# Mutating a minibinder against a lipocalin-like protein

The target is a lipocalin-like domain-containing protein, or possibly one domain of it. Its site is a largely acidic surface of loops, with short stretches of helix and strand.

Target sequence: MSKVVGRWRIKWMETWDQDVVDLVEPGYFQFDEDGLGFFVFGAVEGQIDYRIPEDGGRVEFSWSGNDDGREKSGRGWFQLLSSRSAKGEFFIHCGDESAVEIEHQT

Starting 94-residue minibinder: QILARLDPDSMTGVFEHNGYRFEFEPSDKPAGGRKGRTRPAVDVRLYLNGEYIATIPRLAAERFLEVVRDPNAIDIVFSFRLLRRLVAKKAAER

Modelled complex:
Amino acid sequence: MSKVVGRWRIKWMETWDQDVVDLVEPGYFQFDEDGLGFFVFGAVEGQIDYRIPEDGGRVEFSWSGNDDGREKSGRGWFQLLSSRSAKGEFFIHCGDESAVEIEHQT
Amino acid sequence: QILARLDPDSMTGVFEHNGYRFEFEPSDKPAGGRKGRTRPAVDVRLYLNGEYIATIPRLAAERFLEVVRDPNAIDIVFSFRLLRRLVAKKAAER
């Protein structure tokens, strides 16, 4: 869905306060047009592989990356609330999880 | 070359390594964890050659205790990559 493409600022995460999310740089999720993307928050970063089910509205993704250089992977999803905001959940495989709220950066 | 003065009972201390100084103190907020489980945390003030670089908040106390038990774990708990990124962020604030 073209509405999901772009960079989305992490406004809130359930599990980590904003100072943790923005430890190194302002935390974000980015979705590219080719079903790929990237995210950064805290010392965690990863590459995204996402799909949008035929019914639309909900982005589902897996990711692979690292937490401060330690290999990690996981999954997540976002539900668009408007053209500029979404909410969802982010999961680390066998690890932490968090609700997440993001906002489209213009 | 000062190694470490770390107190596991109070979760405080100072560690120096390669020009970096790590000052540990208990955090007011817990570290993250799996659903419904939070852990005690420490905050870490980071200095490089005497200059304050950043505060690394809410490090799980278990990570601090790893360094108490084995000072060589400092390089595992705080990777060189992370430290360099924090230093670069500090320099960019000028």

At the outset, binder K29 and R58 pair with target D17, binder R34 lies against target C94 and G95, and the binder's third helix runs along target D22 to E25, also reaching target E45 and D68. From here on, residues are the binder's unless marked as the target's. All structures and changes in binding are computed predictions, not measurements.

## 1. G33->R and L65->E

G33, in strand 4, only grazes target T15 and D96, while L65 in helix 1 has no regular target partner. In this model, the pair appears to leave the binder better at binding, and it becomes the current lead.

R33 makes backbone hydrogen bonds with target D96 and E97. Nearby, A31 and K35 gain backbone hydrogen bonds to target W16 and E97 respectively, and R58 settles against target W16. The whole segment seems better seated, though this variant cannot separate the two mutations.

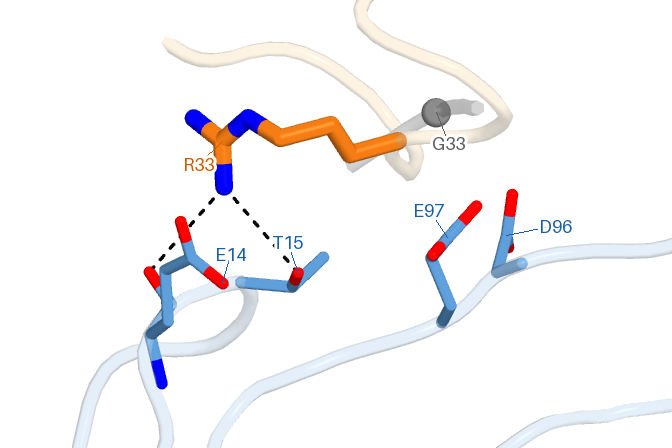
G33->R, with the old residue in gray, the new side chain in orange, and target E14, T15, D96 and E97 in blue. In every panel, a dashed line is a polar contact in that particular model; a bond that most other predictions lack is treated as absent in the text.

## 2. R34->V

R34, also in strand 4, rests against target C94 and G95. The change is predicted to hurt binding badly, and is dropped. The binder can no longer be placed reliably; a short, branched valine probably cannot cover the surface that arginine does.

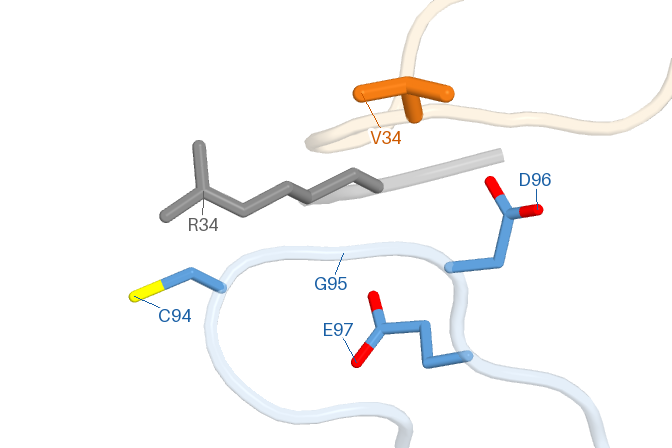
R34->V beside target C94, G95, D96 and E97.

## 3. V67->L

V67 sits in helix 1 without lasting target contact. The variant is predicted to bind better and becomes the current lead. Leucine also stays off the target, so contacts do not explain the gain; better packing within the binder is one possibility.

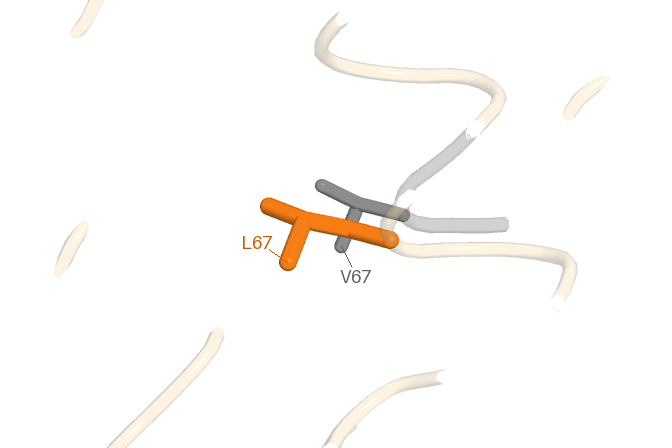
V67->L, with no target residue near enough to draw.

## 4. K29->N and R85->D

Loop residue K29 forms a salt bridge with target D17. R85, in helix 3, leans on target V24 and pairs with target E25. Predicted binding after these mutations is much weaker, and neither is kept.

Both salt bridges vanish, and D85 only brushes target V24. Removing positive charge from this acidic site, and adding a carboxylate, is the likely problem.

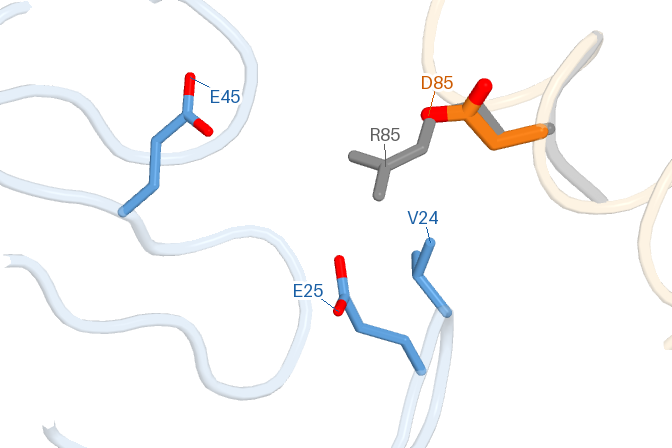
R85->D near target V24, E25 and E45.

## 5. I56->W and R58->H

In strand 7, I56 skims target L23, while R58 hydrogen-bonds to the backbone of target T15, lies against target W16 and pairs with target D17. In the model, these mutations leave the binder far worse at binding, so the current lead stands.

No dependable pose emerges. Tryptophan's bulk, histidine's shorter reach or both could be responsible.

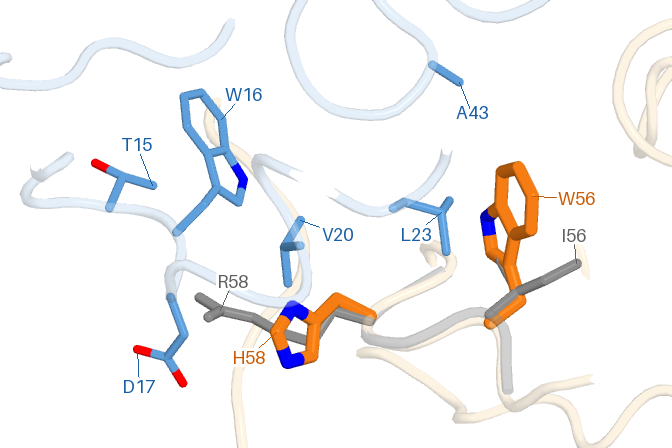
I56->W and R58->H laid onto the earlier pose, with target T15, W16, D17, V20, L23 and A43.

## 6. R34->K and I76->M

R34 covers target C94 and G95, and I76 in helix 2 grazes target R70. The double change is predicted to hurt binding severely and is discarded.

K34 keeps the packing and adds a hydrogen bond to the backbone of target C94, while M76 still grazes target R70. These contacts do not account for the loss.

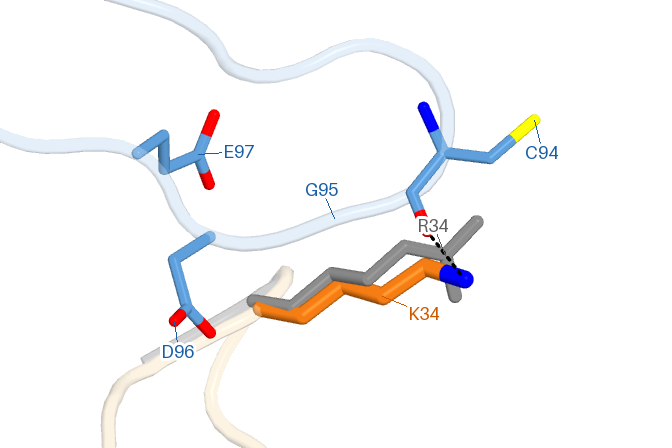
R34->K against target C94, G95, D96 and E97.

## 7. K89->Y

K89, in helix 3, hydrogen-bonds to the backbone of target D22 and L23. The variant is expected to bind far worse and is set aside. Its placement is uncertain, but lysine's flexible, charged tip plausibly suits backbone carbonyls in a way a tyrosine ring cannot.

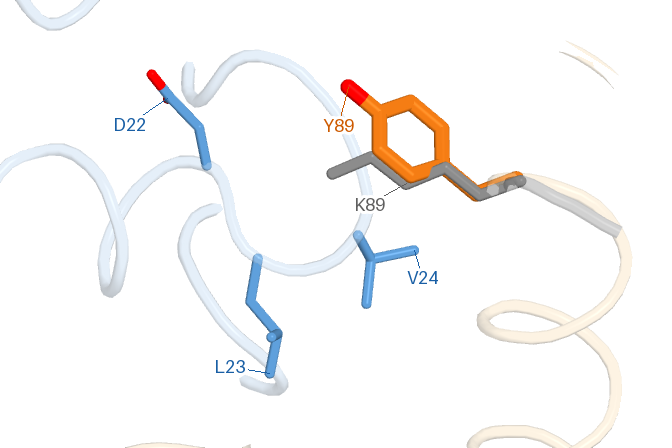
K89->Y laid onto the earlier pose, beside target D22, L23 and V24.

## 8. K29->E and E66->R

K29 pairs with target D17, and E66 in helix 1 with target R70. Computed binding after both charge reversals is much weaker, leaving the current lead in place. There is no trustworthy pose, but each mutation would put like charges where a salt bridge was.

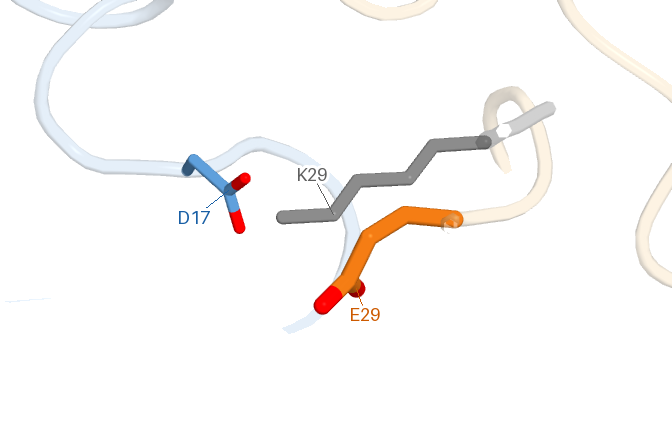
K29->E next to target D17.

## 9. P57->V and R63->Q

P57, in strand 7, rests on target V20, and R63 in helix 1 lies against target R70 despite their shared charge. In this model, the pair appears to make the binder far worse at binding, and is dropped.

V57 still meets target V20, but Q63 disengages and the pose shifts. R33 gains contacts, including a salt bridge with target E89, while the bonds from K29 to target D17, A31 to target W16 and R33 to target D96 break. Proline's rigidity may help hold the binder in register.

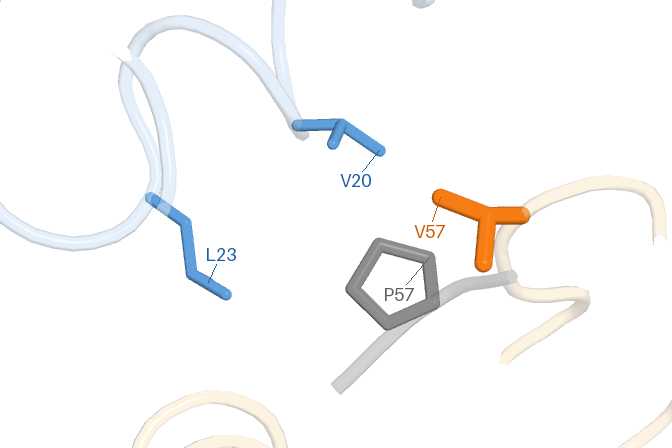
P57->V with target V20 and L23.

## 10. R33->G

In the current lead, R33 pairs with target E14 and makes backbone hydrogen bonds with target D96 and E97. Reverting it is predicted to hurt binding greatly, so arginine stays.

Glycine hardly reaches the target, A31 loses its bond to target W16, and R34 lifts off target C94 and G95. With E65 still present, this isolates R33 as important, probably for both its charge and a backbone less flexible than glycine's.

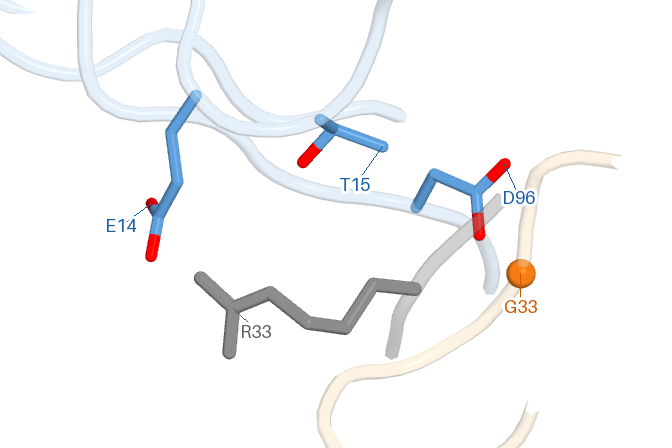
R33->G near target E14, T15 and D96.

## 11. R85->F

R85 lies across target V24 and forms a salt bridge with target E25. The variant is modelled to bind far worse and is not kept.

Phenylalanine contacts target L23 and V24, but the salt bridge goes and the pose moves, costing strand 4 contacts with target W16, C94 and D96 even as R33 finds others. Hydrophobic packing apparently cannot replace the charge.

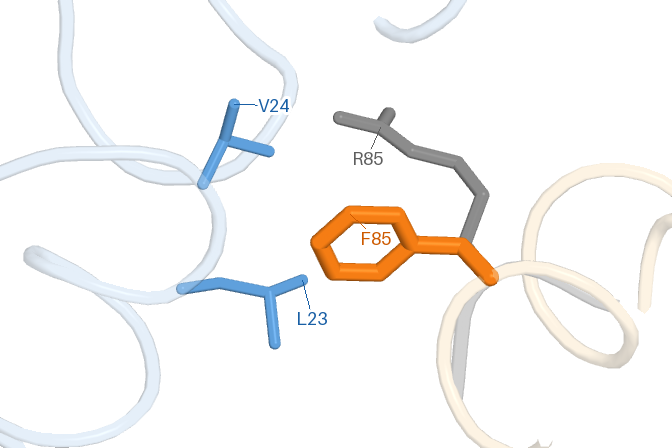
R85->F with target L23 and V24, the old binder laid onto the new pose.

## 12. I76->S and F80->E

I76 makes glancing contact with target R70, and F80 in helix 3 has no consistent target partner. Predicted binding after these mutations is stronger, and both enter the current lead.

S76 makes a backbone hydrogen bond to target R70, as I76 does in the starting design, while E80 stays unengaged. That restored bond, or shedding hydrophobic side chains, may contribute.

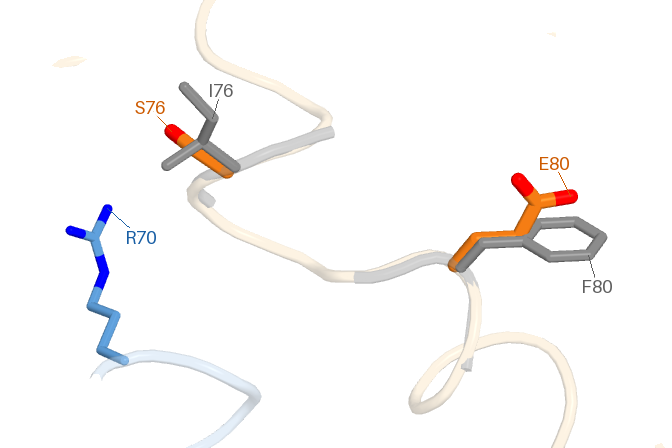
I76->S and F80->E with target R70.

## 13. V68->A

V68, in helix 1, has no persistent target contact. In this model, alanine appears to leave the binder no better or worse at binding, and is not adopted. It too stays off the target, suggesting that the interface depends little on this side chain.

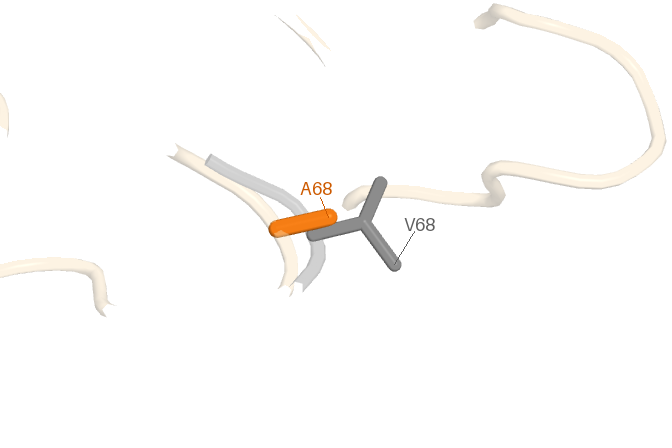
V68->A, with no target residue close enough to show.

## 14. R58->G and R63->Q

R58 engages target T15, W16 and D17, and R63 sits against target R70. The change is predicted to be roughly neutral for binding, and the current lead stays.

G58 gives up those contacts, Q63 just brushes target R70, and R34 gains a hydrogen bond to the backbone of target G95. That bond and reduced repulsion may offset the loss. Tolerance of Q63 here also points tentatively to P57->V as the trouble in variant 9.

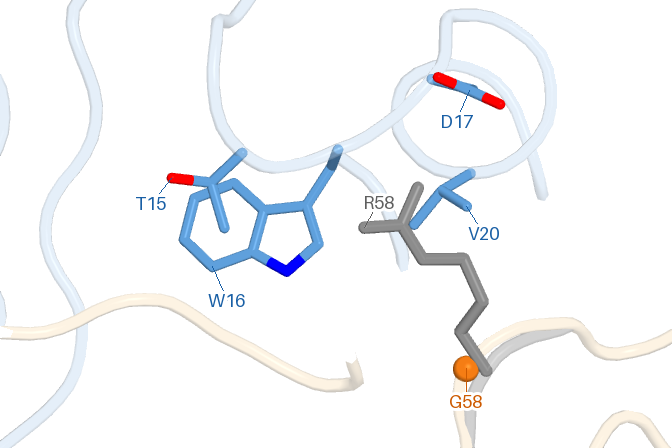
R58->G near target T15, W16, D17 and V20.

## 15. A60->P and F78->L

A60, in strand 7, has no stable target contact, and loop residue F78 skims target D68. The variant is predicted to bind better and becomes the current lead. Contacts are essentially unchanged and offer no explanation, though proline might stiffen the local backbone.

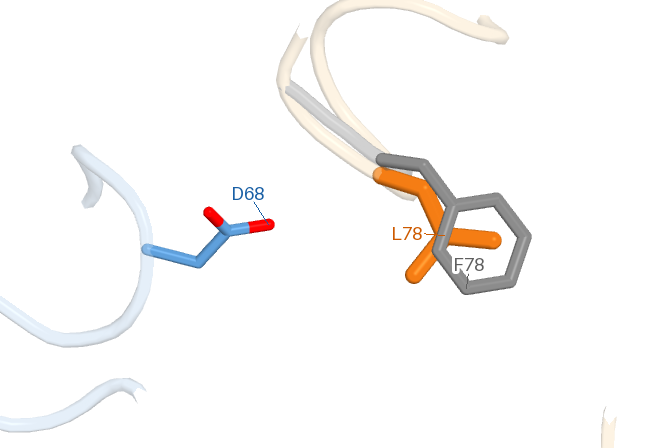
F78->L beside target D68.

## 16. R58->M and R85->H

Alongside their other contacts, R58 pairs with target D17 and R85 with target E25. Modelled binding after these mutations is weaker, and both are dropped.

M58 lies against target W16, D17 and V20, and H85 against target V24. Packing survives, so the missing salt bridges are a plausible cause.

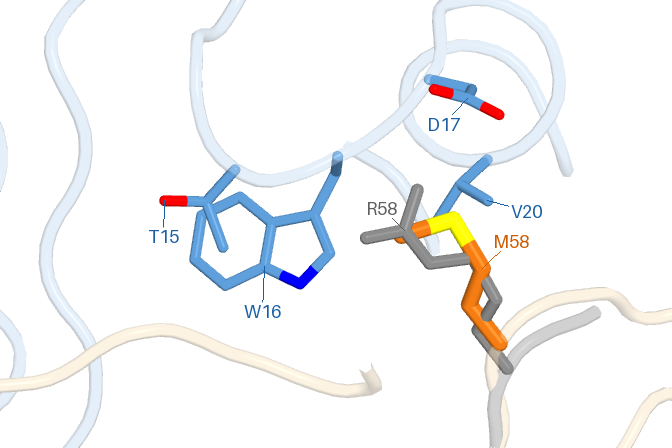
R58->M among target T15, W16, D17 and V20.

## 17. S76->T and L78->M

S76 bonds through its backbone to target R70, and L78 lightly touches target D68. In the model, the pair leaves binding about where it was, and is not carried forward. Both contacts persist, presumably because neither demands a particular side chain.

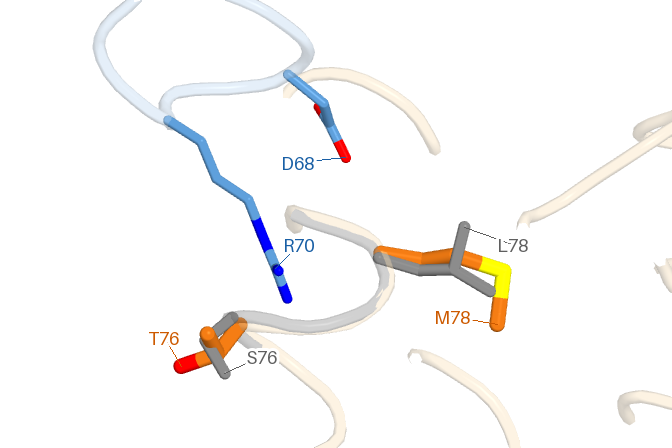
S76->T and L78->M with target D68 and R70.

## 18. S76->E

S76, with its backbone bond to target R70, now changes alone. The mutation is predicted to be neutral for binding, so serine stays. Glutamate keeps that bond but forms no salt bridge, which may be why its charge adds nothing.

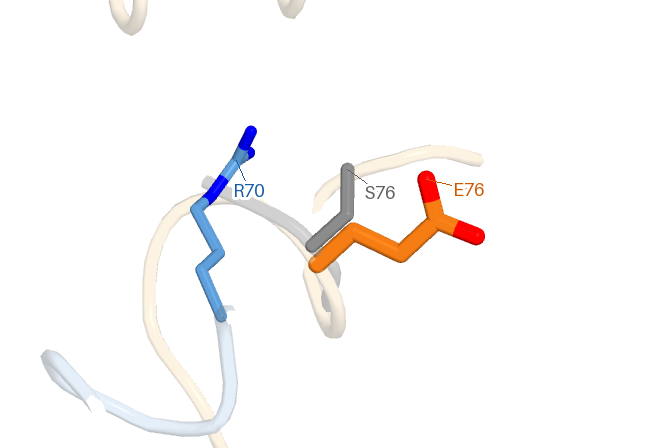
S76->E next to target R70.

## 19. R58->K

R58 reaches the backbone of target T15, the side of target W16 and the carboxylate of target D17. The variant is predicted to bind worse and is not kept.

Lysine retains the salt bridge and meets target V20, but loses target T15 and W16. Arginine's flat guanidinium seems the better fit, although variant 14 shows that its contacts can be spared when R63 also changes.

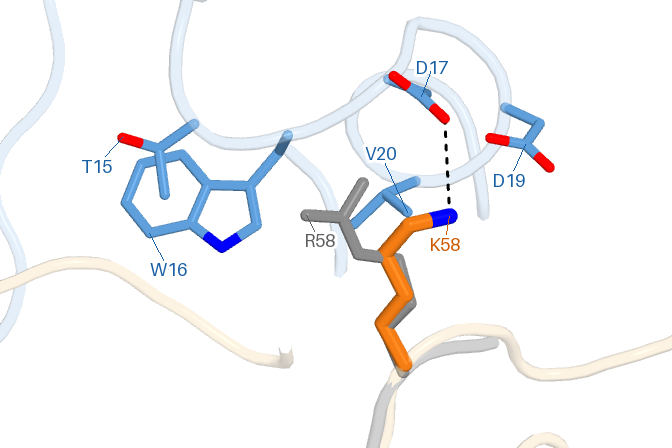
R58->K with target T15, W16, D17, D19 and V20.

## What this target wants from a binder

The best design is variant 15, carrying G33->R, A60->P, L65->E, V67->L, I76->S, F78->L and F80->E. It is predicted to bind far better than the start, with a confidently modelled interface.

Final sequence: QILARLDPDSMTGVFEHNGYRFEFEPSDKPAGRRKGRTRPAVDVRLYLNGEYIATIPRLPAERFEELVRDPNAIDSVLSERLLRRLVAKKAAER

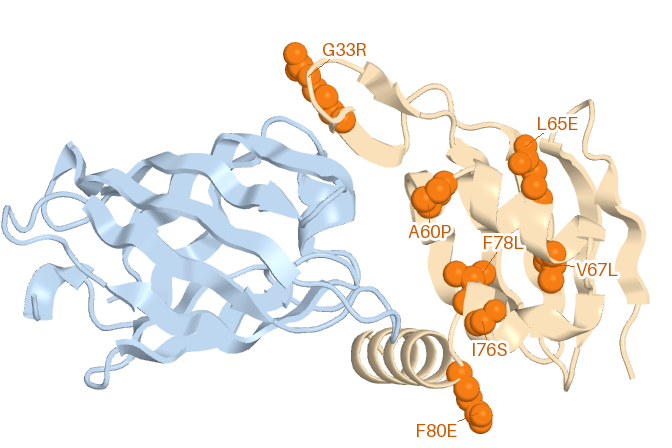
The final complex, with the target pale blue, the binder pale orange and side chains that differ from the start as orange spheres.

The predictions favor long, basic side chains facing the target's acids: K29 and R58 at target D17, R33 at target E14, R39 at target D96, R81 at target E45 and R85 at target E25. Single mutations support arginine at 33, 34 and 85 and lysine at 89 most strongly, and arginine at 58 more conditionally.

They also favor backbone hydrogen bonds from positions 31, 33 and 35, with P57 and L86 covering target V20 and L23. Target R70 takes an acidic partner, E66, and a backbone bond from position 76, where serine, threonine and glutamate all serve. Some predicted gains come from outside the interface, as with L67.

The changes to avoid, on these predictions, are glycine at 33, valine at 34, aromatic replacements at 85 or 89, and reversed charges across the salt bridges. Even lysine is not a safe substitute for arginine.